Single replacements in a minibinder against a DUF1952 protein

The target was a DUF1952 domain-containing protein from Anaerolineae, or possibly one domain of it. Its binding site combined a strand and adjoining loops with a neighboring surface of helix and loop residues.

Target sequence: MMSKTHREILLTGLPRWLVEDYLASLGATLQHGEWVHPKGWRAQVEPAPDYQIGSLRVGQVRLRLHGSPQAVQAAWKALEPKLLRAGG

Starting minibinder, 72 residues: SSLHERIVDLLIPFWARHFGEGSFEGYFRFDDERELRTVIRALKRAERRYRGDPFKVRVIRSIIRSLEAQLQ

Modelled complex:
Amino acid sequence: MMSKTHREILLTGLPRWLVEDYLASLGATLQHGEWVHPKGWRAQVEPAPDYQIGSLRVGQVRLRLHGSPQAVQAAWKALEPKLLRAGG
Amino acid sequence: SSLHERIVDLLIPFWARHFGEGSFEGYFRFDDERELRTVIRALKRAERRYRGDPFKVRVIRSIIRSLEAQLQ
């Protein structure tokens, strides 16, 4: 029986197209609305409600990763430098 | 510091992260034109504060251009 895990992160200030570019750069491909990677992880990129301060609205994206614990950890390690530098 | 200075301090690092990656037009929006104009003025003050840092000046100028386009 294969174990599965799930990881979710809310990304502020990253447009959806850029998050998807990061996924593609790792070798994932879009299949039926879900990003699929040869190492066995999958990702979903969905819009999220805007972050707001005063009248400023900043777009947000929810990134969900699924797969075996090893595959999800590998995906996160590859994405983390690109994603966390963005959040300031 | 004021709300508008806090907004400027938020915008600069968000924009700097993706400087050169493409357009962020519309991703940072203001619902209040008076506040938008106030933030643009605050960015112009920040540009003068950072005139010794060419990268940060380029980032700030890019923000100003994008926000001024929202007034069109």
């Amino acid at each position: 029986m294969m174990s599965k895990t799930h990881r979710e992160i809310l990304l502020t200030g990253l447009p959806r197209w850029l998050v998807e570019d990061y996924l593609a750069s790792l070798g994932a491909t879009l299949q039926h609305g879900e990003w699929v990677h040869p190492k066995g992880w999958r990702a979903q990129v969905e819009p999220a409600p805007d972050y707001q301060i005063g009248s400023l609205r900043v777009g947000q994206v929810r990134l969900r990763l699924h797969g075996s614990p090893q595959a999800v950890q590998a995906a996160w390690k590859a994405l983390e430098p690109k994603l966390l530098r963005a959040g300031g | 510091s004021s709300l508008h200075e806090r907004i400027v301090d938020l915008l600069i690092p968000f924009w700097a992260r993706h400087f050169g990656e493409g357009s962020f037009e519309g991703y940072f929006r203001f619902d209040d034109e008076r506040e938008l104009r106030t933030v643009i003025r605050a960015l112009k003050r920040a540009e003068r504060r950072y005139r010794g840092d060419p990268f940060k000046v380029r980032v700030i100028r890019s923000i100003i251009r994008s926000l001024e386009a929202q007034l069109q």

The structures and binding effects described here, however plausible, were computed and not measured. Each candidate carried one replacement in the parent, meaning the best design so far.

Phe28Leu, in the binder's strand, was computed to be unfavorable. The phenylalanine had rested against target Val58, whereas the leucine candidate could not be placed reliably on the target. A smaller side chain may have covered the valine less well, but the uncertain structure could not confirm this.

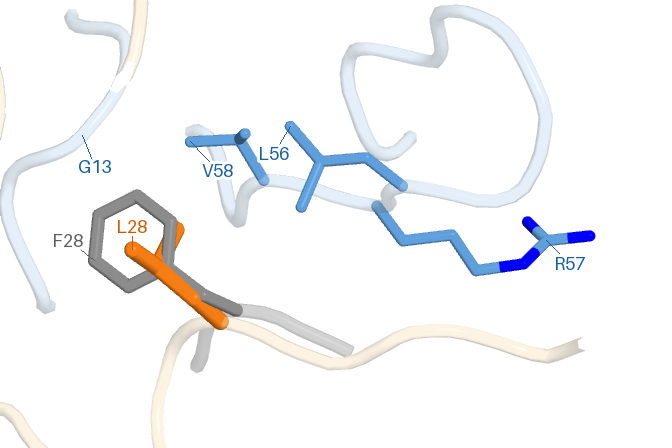
Phe28Leu near target Gly13 and Val58, with the old side chain gray, the new one orange and target residues blue. These views use one predicted model apiece and draw its polar contacts as dashes; the text goes by what most predictions agree on, which may be fewer bonds.

Tyr27Ile, in the loop before that strand, raised predicted affinity and was carried forward. Tyrosine had touched target Gly13, Leu14, Pro15 and Gly59 and hydrogen-bonded to nearby backbone. Isoleucine kept only the packing on Gly13 and Pro15 and the backbone-to-backbone bond with Gly59. Its branched side chain may have favored the extended shape this bond needs, though the contacts alone did not explain the gain.

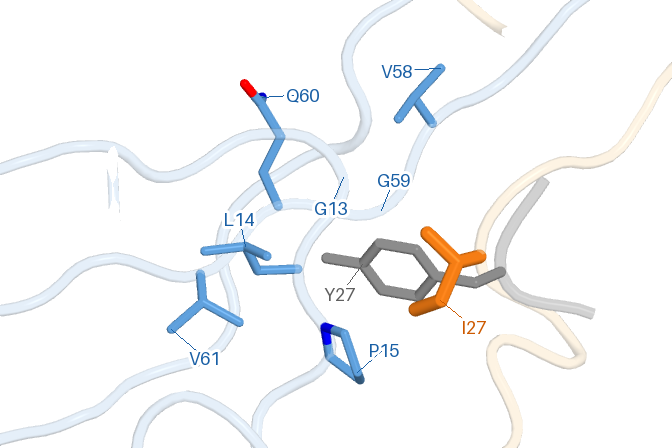
Tyr27Ile with target Gly13, Leu14, Pro15 and Gly59.

Arg17Phe, in the first helix, left predicted affinity about the same and was not kept. Arginine had bonded to the backbone of target Leu83 and touched Leu84 and Ala86. Phenylalanine lay against target Arg85 instead, which also gained a hydrogen bond from binder His18, so gains and losses may have cancelled.

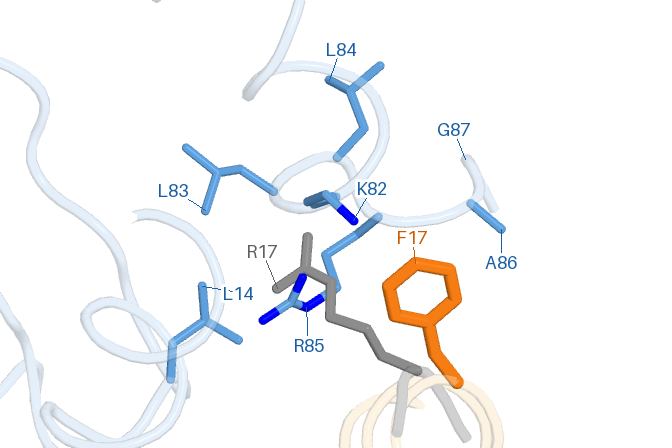
Arg17Phe beside target Leu83, Leu84, Arg85 and Ala86.

Predicted affinity was lower with Glu35Leu, in the second helix. Glutamate had sat against target Gly54 and Ser55, hydrogen-bonding to both the backbone and side chain of the serine. Leucine, whose side chain cannot form such bonds, only grazed Ser55, suggesting that this loop needed a polar partner.

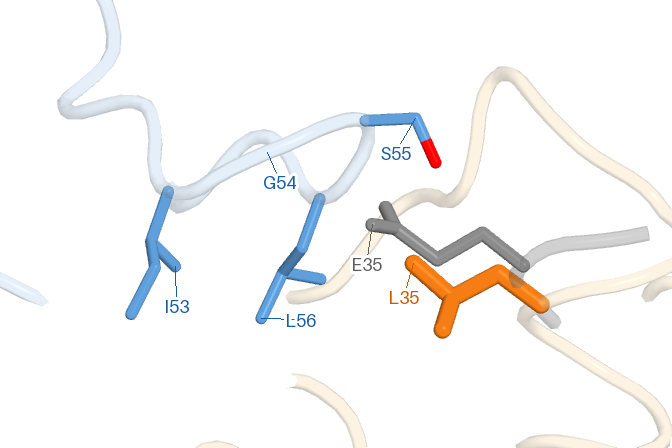
Glu35Leu next to target Gly54 and Ser55.

The loop replacement Phe24Tyr was computed to be roughly neutral, and the parent stayed. Either ring lay against target Pro15, and the added hydroxyl found no bonding partner on the target.

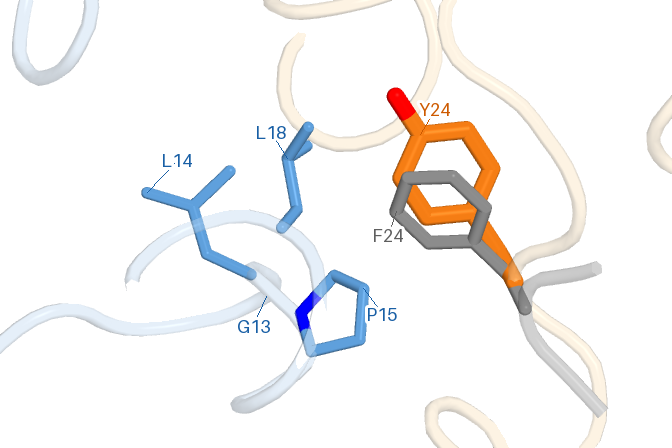
Phe24Tyr with target Pro15 and Leu18.

Asp32Tyr, in the loop after the strand, gave a far lower predicted affinity. The aspartate's backbone had hydrogen-bonded to target Ser55, but no dependable bound structure emerged with tyrosine. Aspartate often stabilizes tight turns, so one possibility was that the bulky ring disturbed the loop's shape.

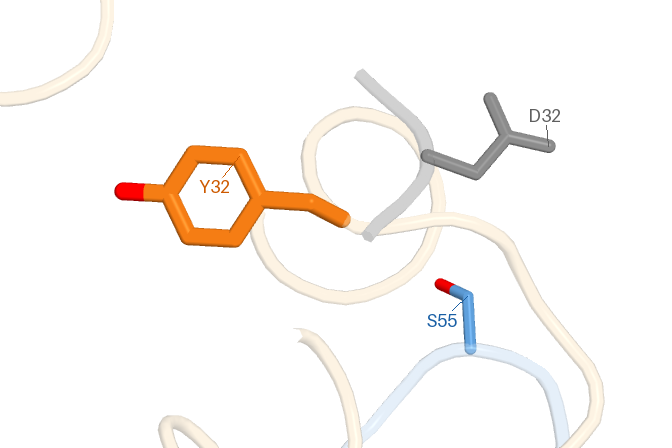
Asp32Tyr near target Ser55, with the candidate laid onto the parent's pose.

Back in the strand, Phe30Tyr was computed to be unfavorable. Tyrosine preserved the ring's contact with target Leu56 and also reached Ser55, but binder Asp32 lost its backbone bond to that serine. The extra hydroxyl may have crowded the target loop.

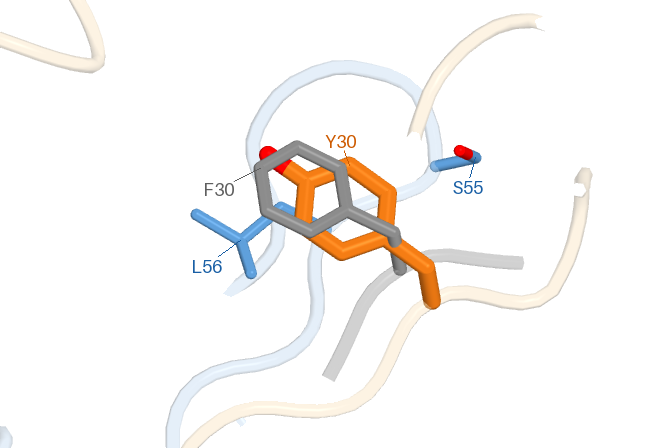
Phe30Tyr beside target Ser55 and Leu56.

With Phe28Tyr, predicted affinity was higher, and this candidate became the parent. The ring stayed on target Val58 while its new hydroxyl bonded to the backbone of target Gly13, and binder Leu11 gained contact with target Leu56. Together with the leucine result, this suggested a position suited to an aromatic ring, with room for a polar tip.

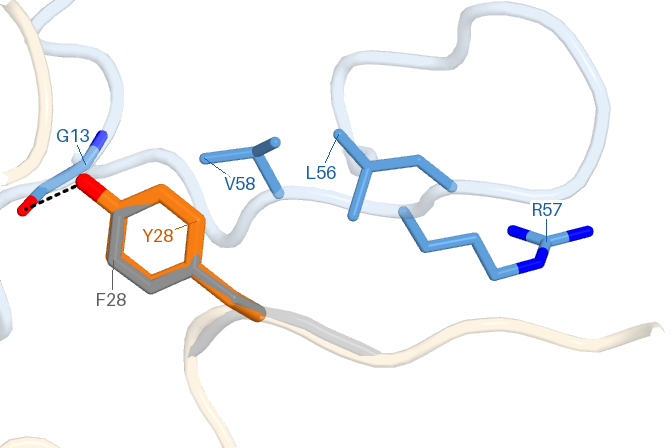
Phe28Tyr with target Gly13 and Val58.

Leu3Glu, early in the first helix, was computed to be strongly unfavorable. Leucine had covered target Ile53, whereas glutamate bonded to the backbone of target Gly54. Binder Ile7 also lost Ile53, and binder Leu10 lost target Tyr51. One hydrogen bond apparently could not repay the loss of hydrophobic packing along the helix.

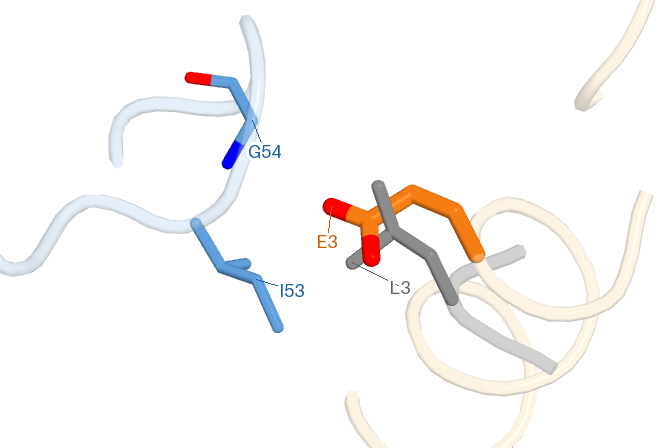
Leu3Glu near target Ile53 and Gly54.

Phe24Leu lowered predicted affinity. In this parent, phenylalanine spanned target Pro15 and Leu18, while leucine reached only Pro15. The footprint shrank, although that alone did not establish the cause.

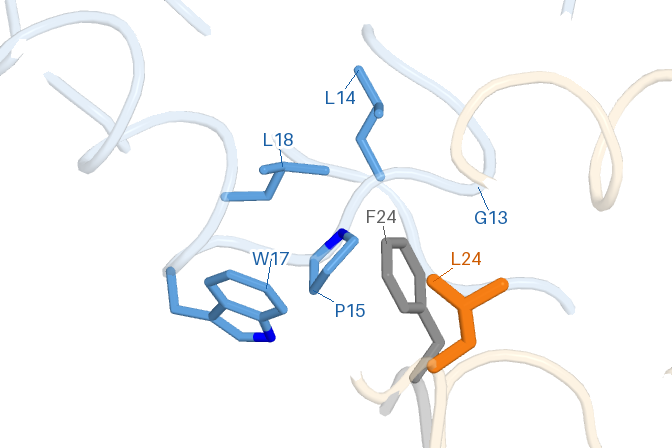
Phe24Leu beside target Pro15 and Leu18.

Predicted affinity was far lower for Ile7Val, in the first helix. Both side chains touched target Ile53, so the contacts did not account for so large a drop. Valine is one carbon smaller and may have filled the space less snugly.

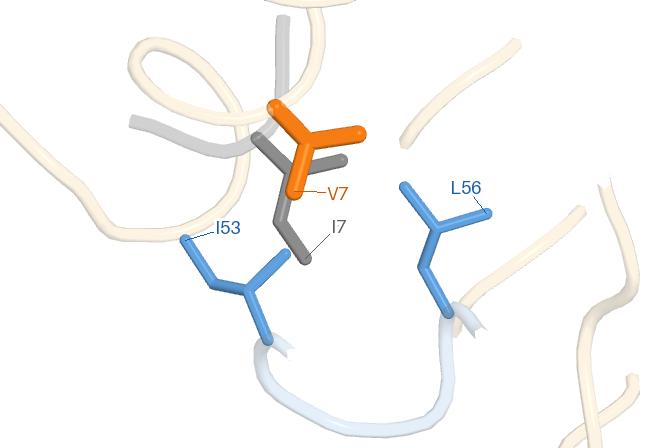
Ile7Val with target Ile53 and Leu56.

Asp31Gly, just past the strand, made little difference to predicted affinity and was not adopted. The salt bridge to target Arg57 disappeared, but glycine kept the backbone bond to target Ser55 and added another to the same residue. Either the new bond compensated or the salt bridge had contributed little.

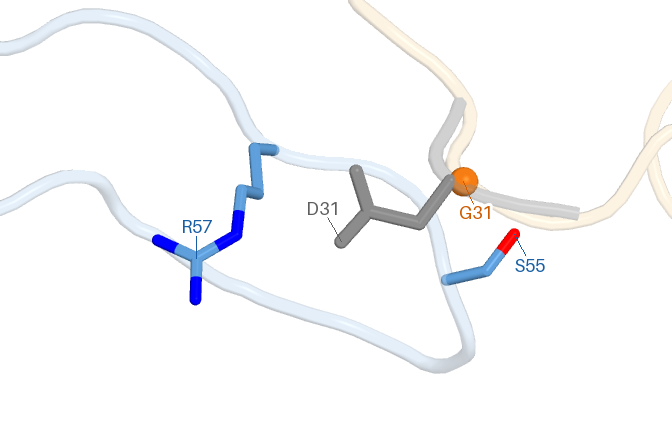
Asp31Gly near target Ser55 and Arg57.

Phe24Trp was computed to be unfavorable. Despite its larger ring system, tryptophan touched only target Pro15 and gave up Leu18. Added bulk therefore brought no wider coverage of this hydrophobic patch.

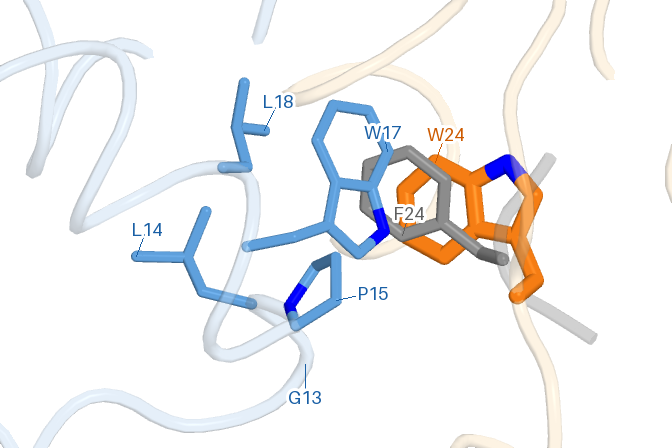
Phe24Trp with target Pro15, Trp17 and Leu18.

Ser23Pro, in the same binder loop, gave a higher predicted affinity and joined the parent. Serine had only brushed target Trp17, and proline made no lasting contact with the target, so direct contacts offered no explanation. Proline restricts the backbone and may have held the loop in a shape suited to binding.

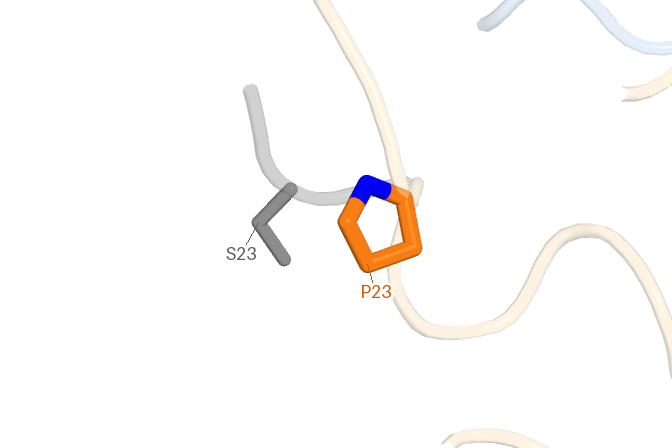
Ser23Pro, with the old binder laid onto the new pose and no target residue close enough to be drawn.

Arg6Tyr, in the first helix, was computed to be highly unfavorable. Arginine had scarcely reached target Ile53. Tyrosine settled against it, but binder Leu3 and Ile7 both lost their hold on that residue. The ring seemed to have displaced neighbors that fitted better.

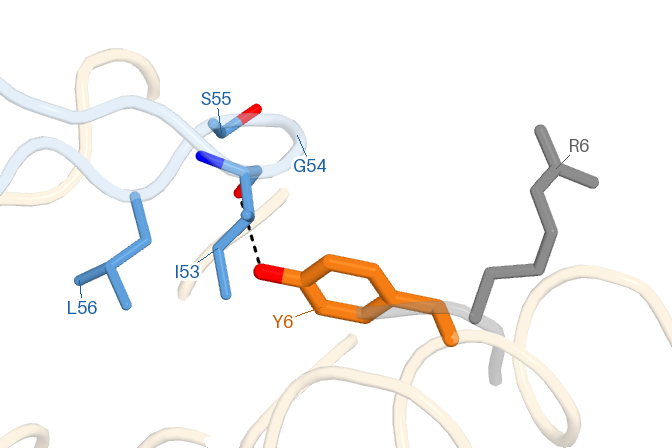
Arg6Tyr near target Ile53 and Gly54, with the old binder laid onto the new pose.

Predicted affinity was essentially unchanged by Phe24Ile, so phenylalanine stayed. Isoleucine retained target Pro15 but lost Trp17 and Leu18, while binder Leu10 and Phe14 gained contacts with target Ile53 and Tyr51, respectively. Those shifts may have compensated. Since leucine and tryptophan had also lost Leu18, that loss alone could not explain their poorer results.

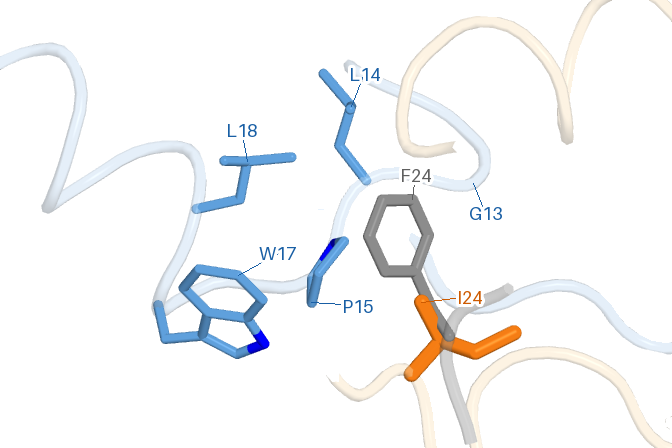
Phe24Ile beside target Pro15, Trp17 and Leu18.

The best design overall was Ser23Pro+Tyr27Ile+Phe28Tyr, with a confidently modelled interface and a far higher predicted affinity than the starting minibinder.

Final sequence: SSLHERIVDLLIPFWARHFGEGPFEGIYRFDDERELRTVIRALKRAERRYRGDPFKVRVIRSIIRSLEAQLQ

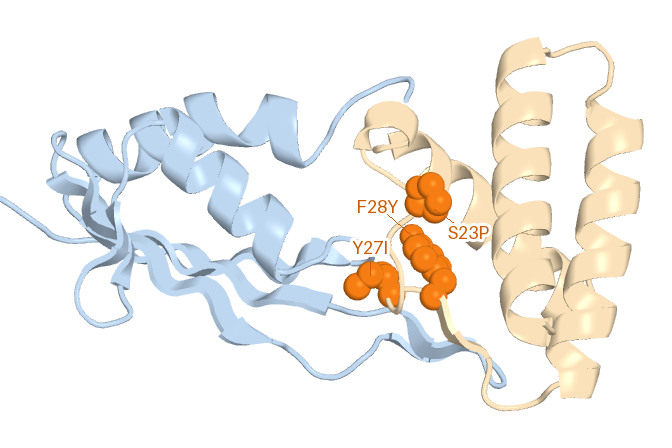
The final complex, with the target pale blue, the binder pale orange and the side chains of Ser23Pro+Tyr27Ile+Phe28Tyr as orange spheres.

The predictions favored a binder whose positions 27, 29 and 31 paired backbone to backbone with target Gly59, Arg57 and Ser55. Along this stretch they preferred isoleucine to tyrosine at 27, a tyrosine at 28 reaching target Val58 and Gly13, and phenylalanine at 30 over target Leu56. They also favored hydrophobic Leu3 and Ile7 against target Ile53, and polar Glu35 at target Ser55. In the binder's loops, proline suited 23 and aspartate suited 32, while 24 accepted phenylalanine, tyrosine or isoleucine over target Pro15, but fared worse with leucine or tryptophan. Positions 17 and 31 each tolerated the one replacement tried.

The changes most worth avoiding, by these predictions, were tyrosine at binder position 32 and disturbances of the packing around target Ile53, whether from a charge at 3, a shorter side chain at 7 or a competing ring at 6.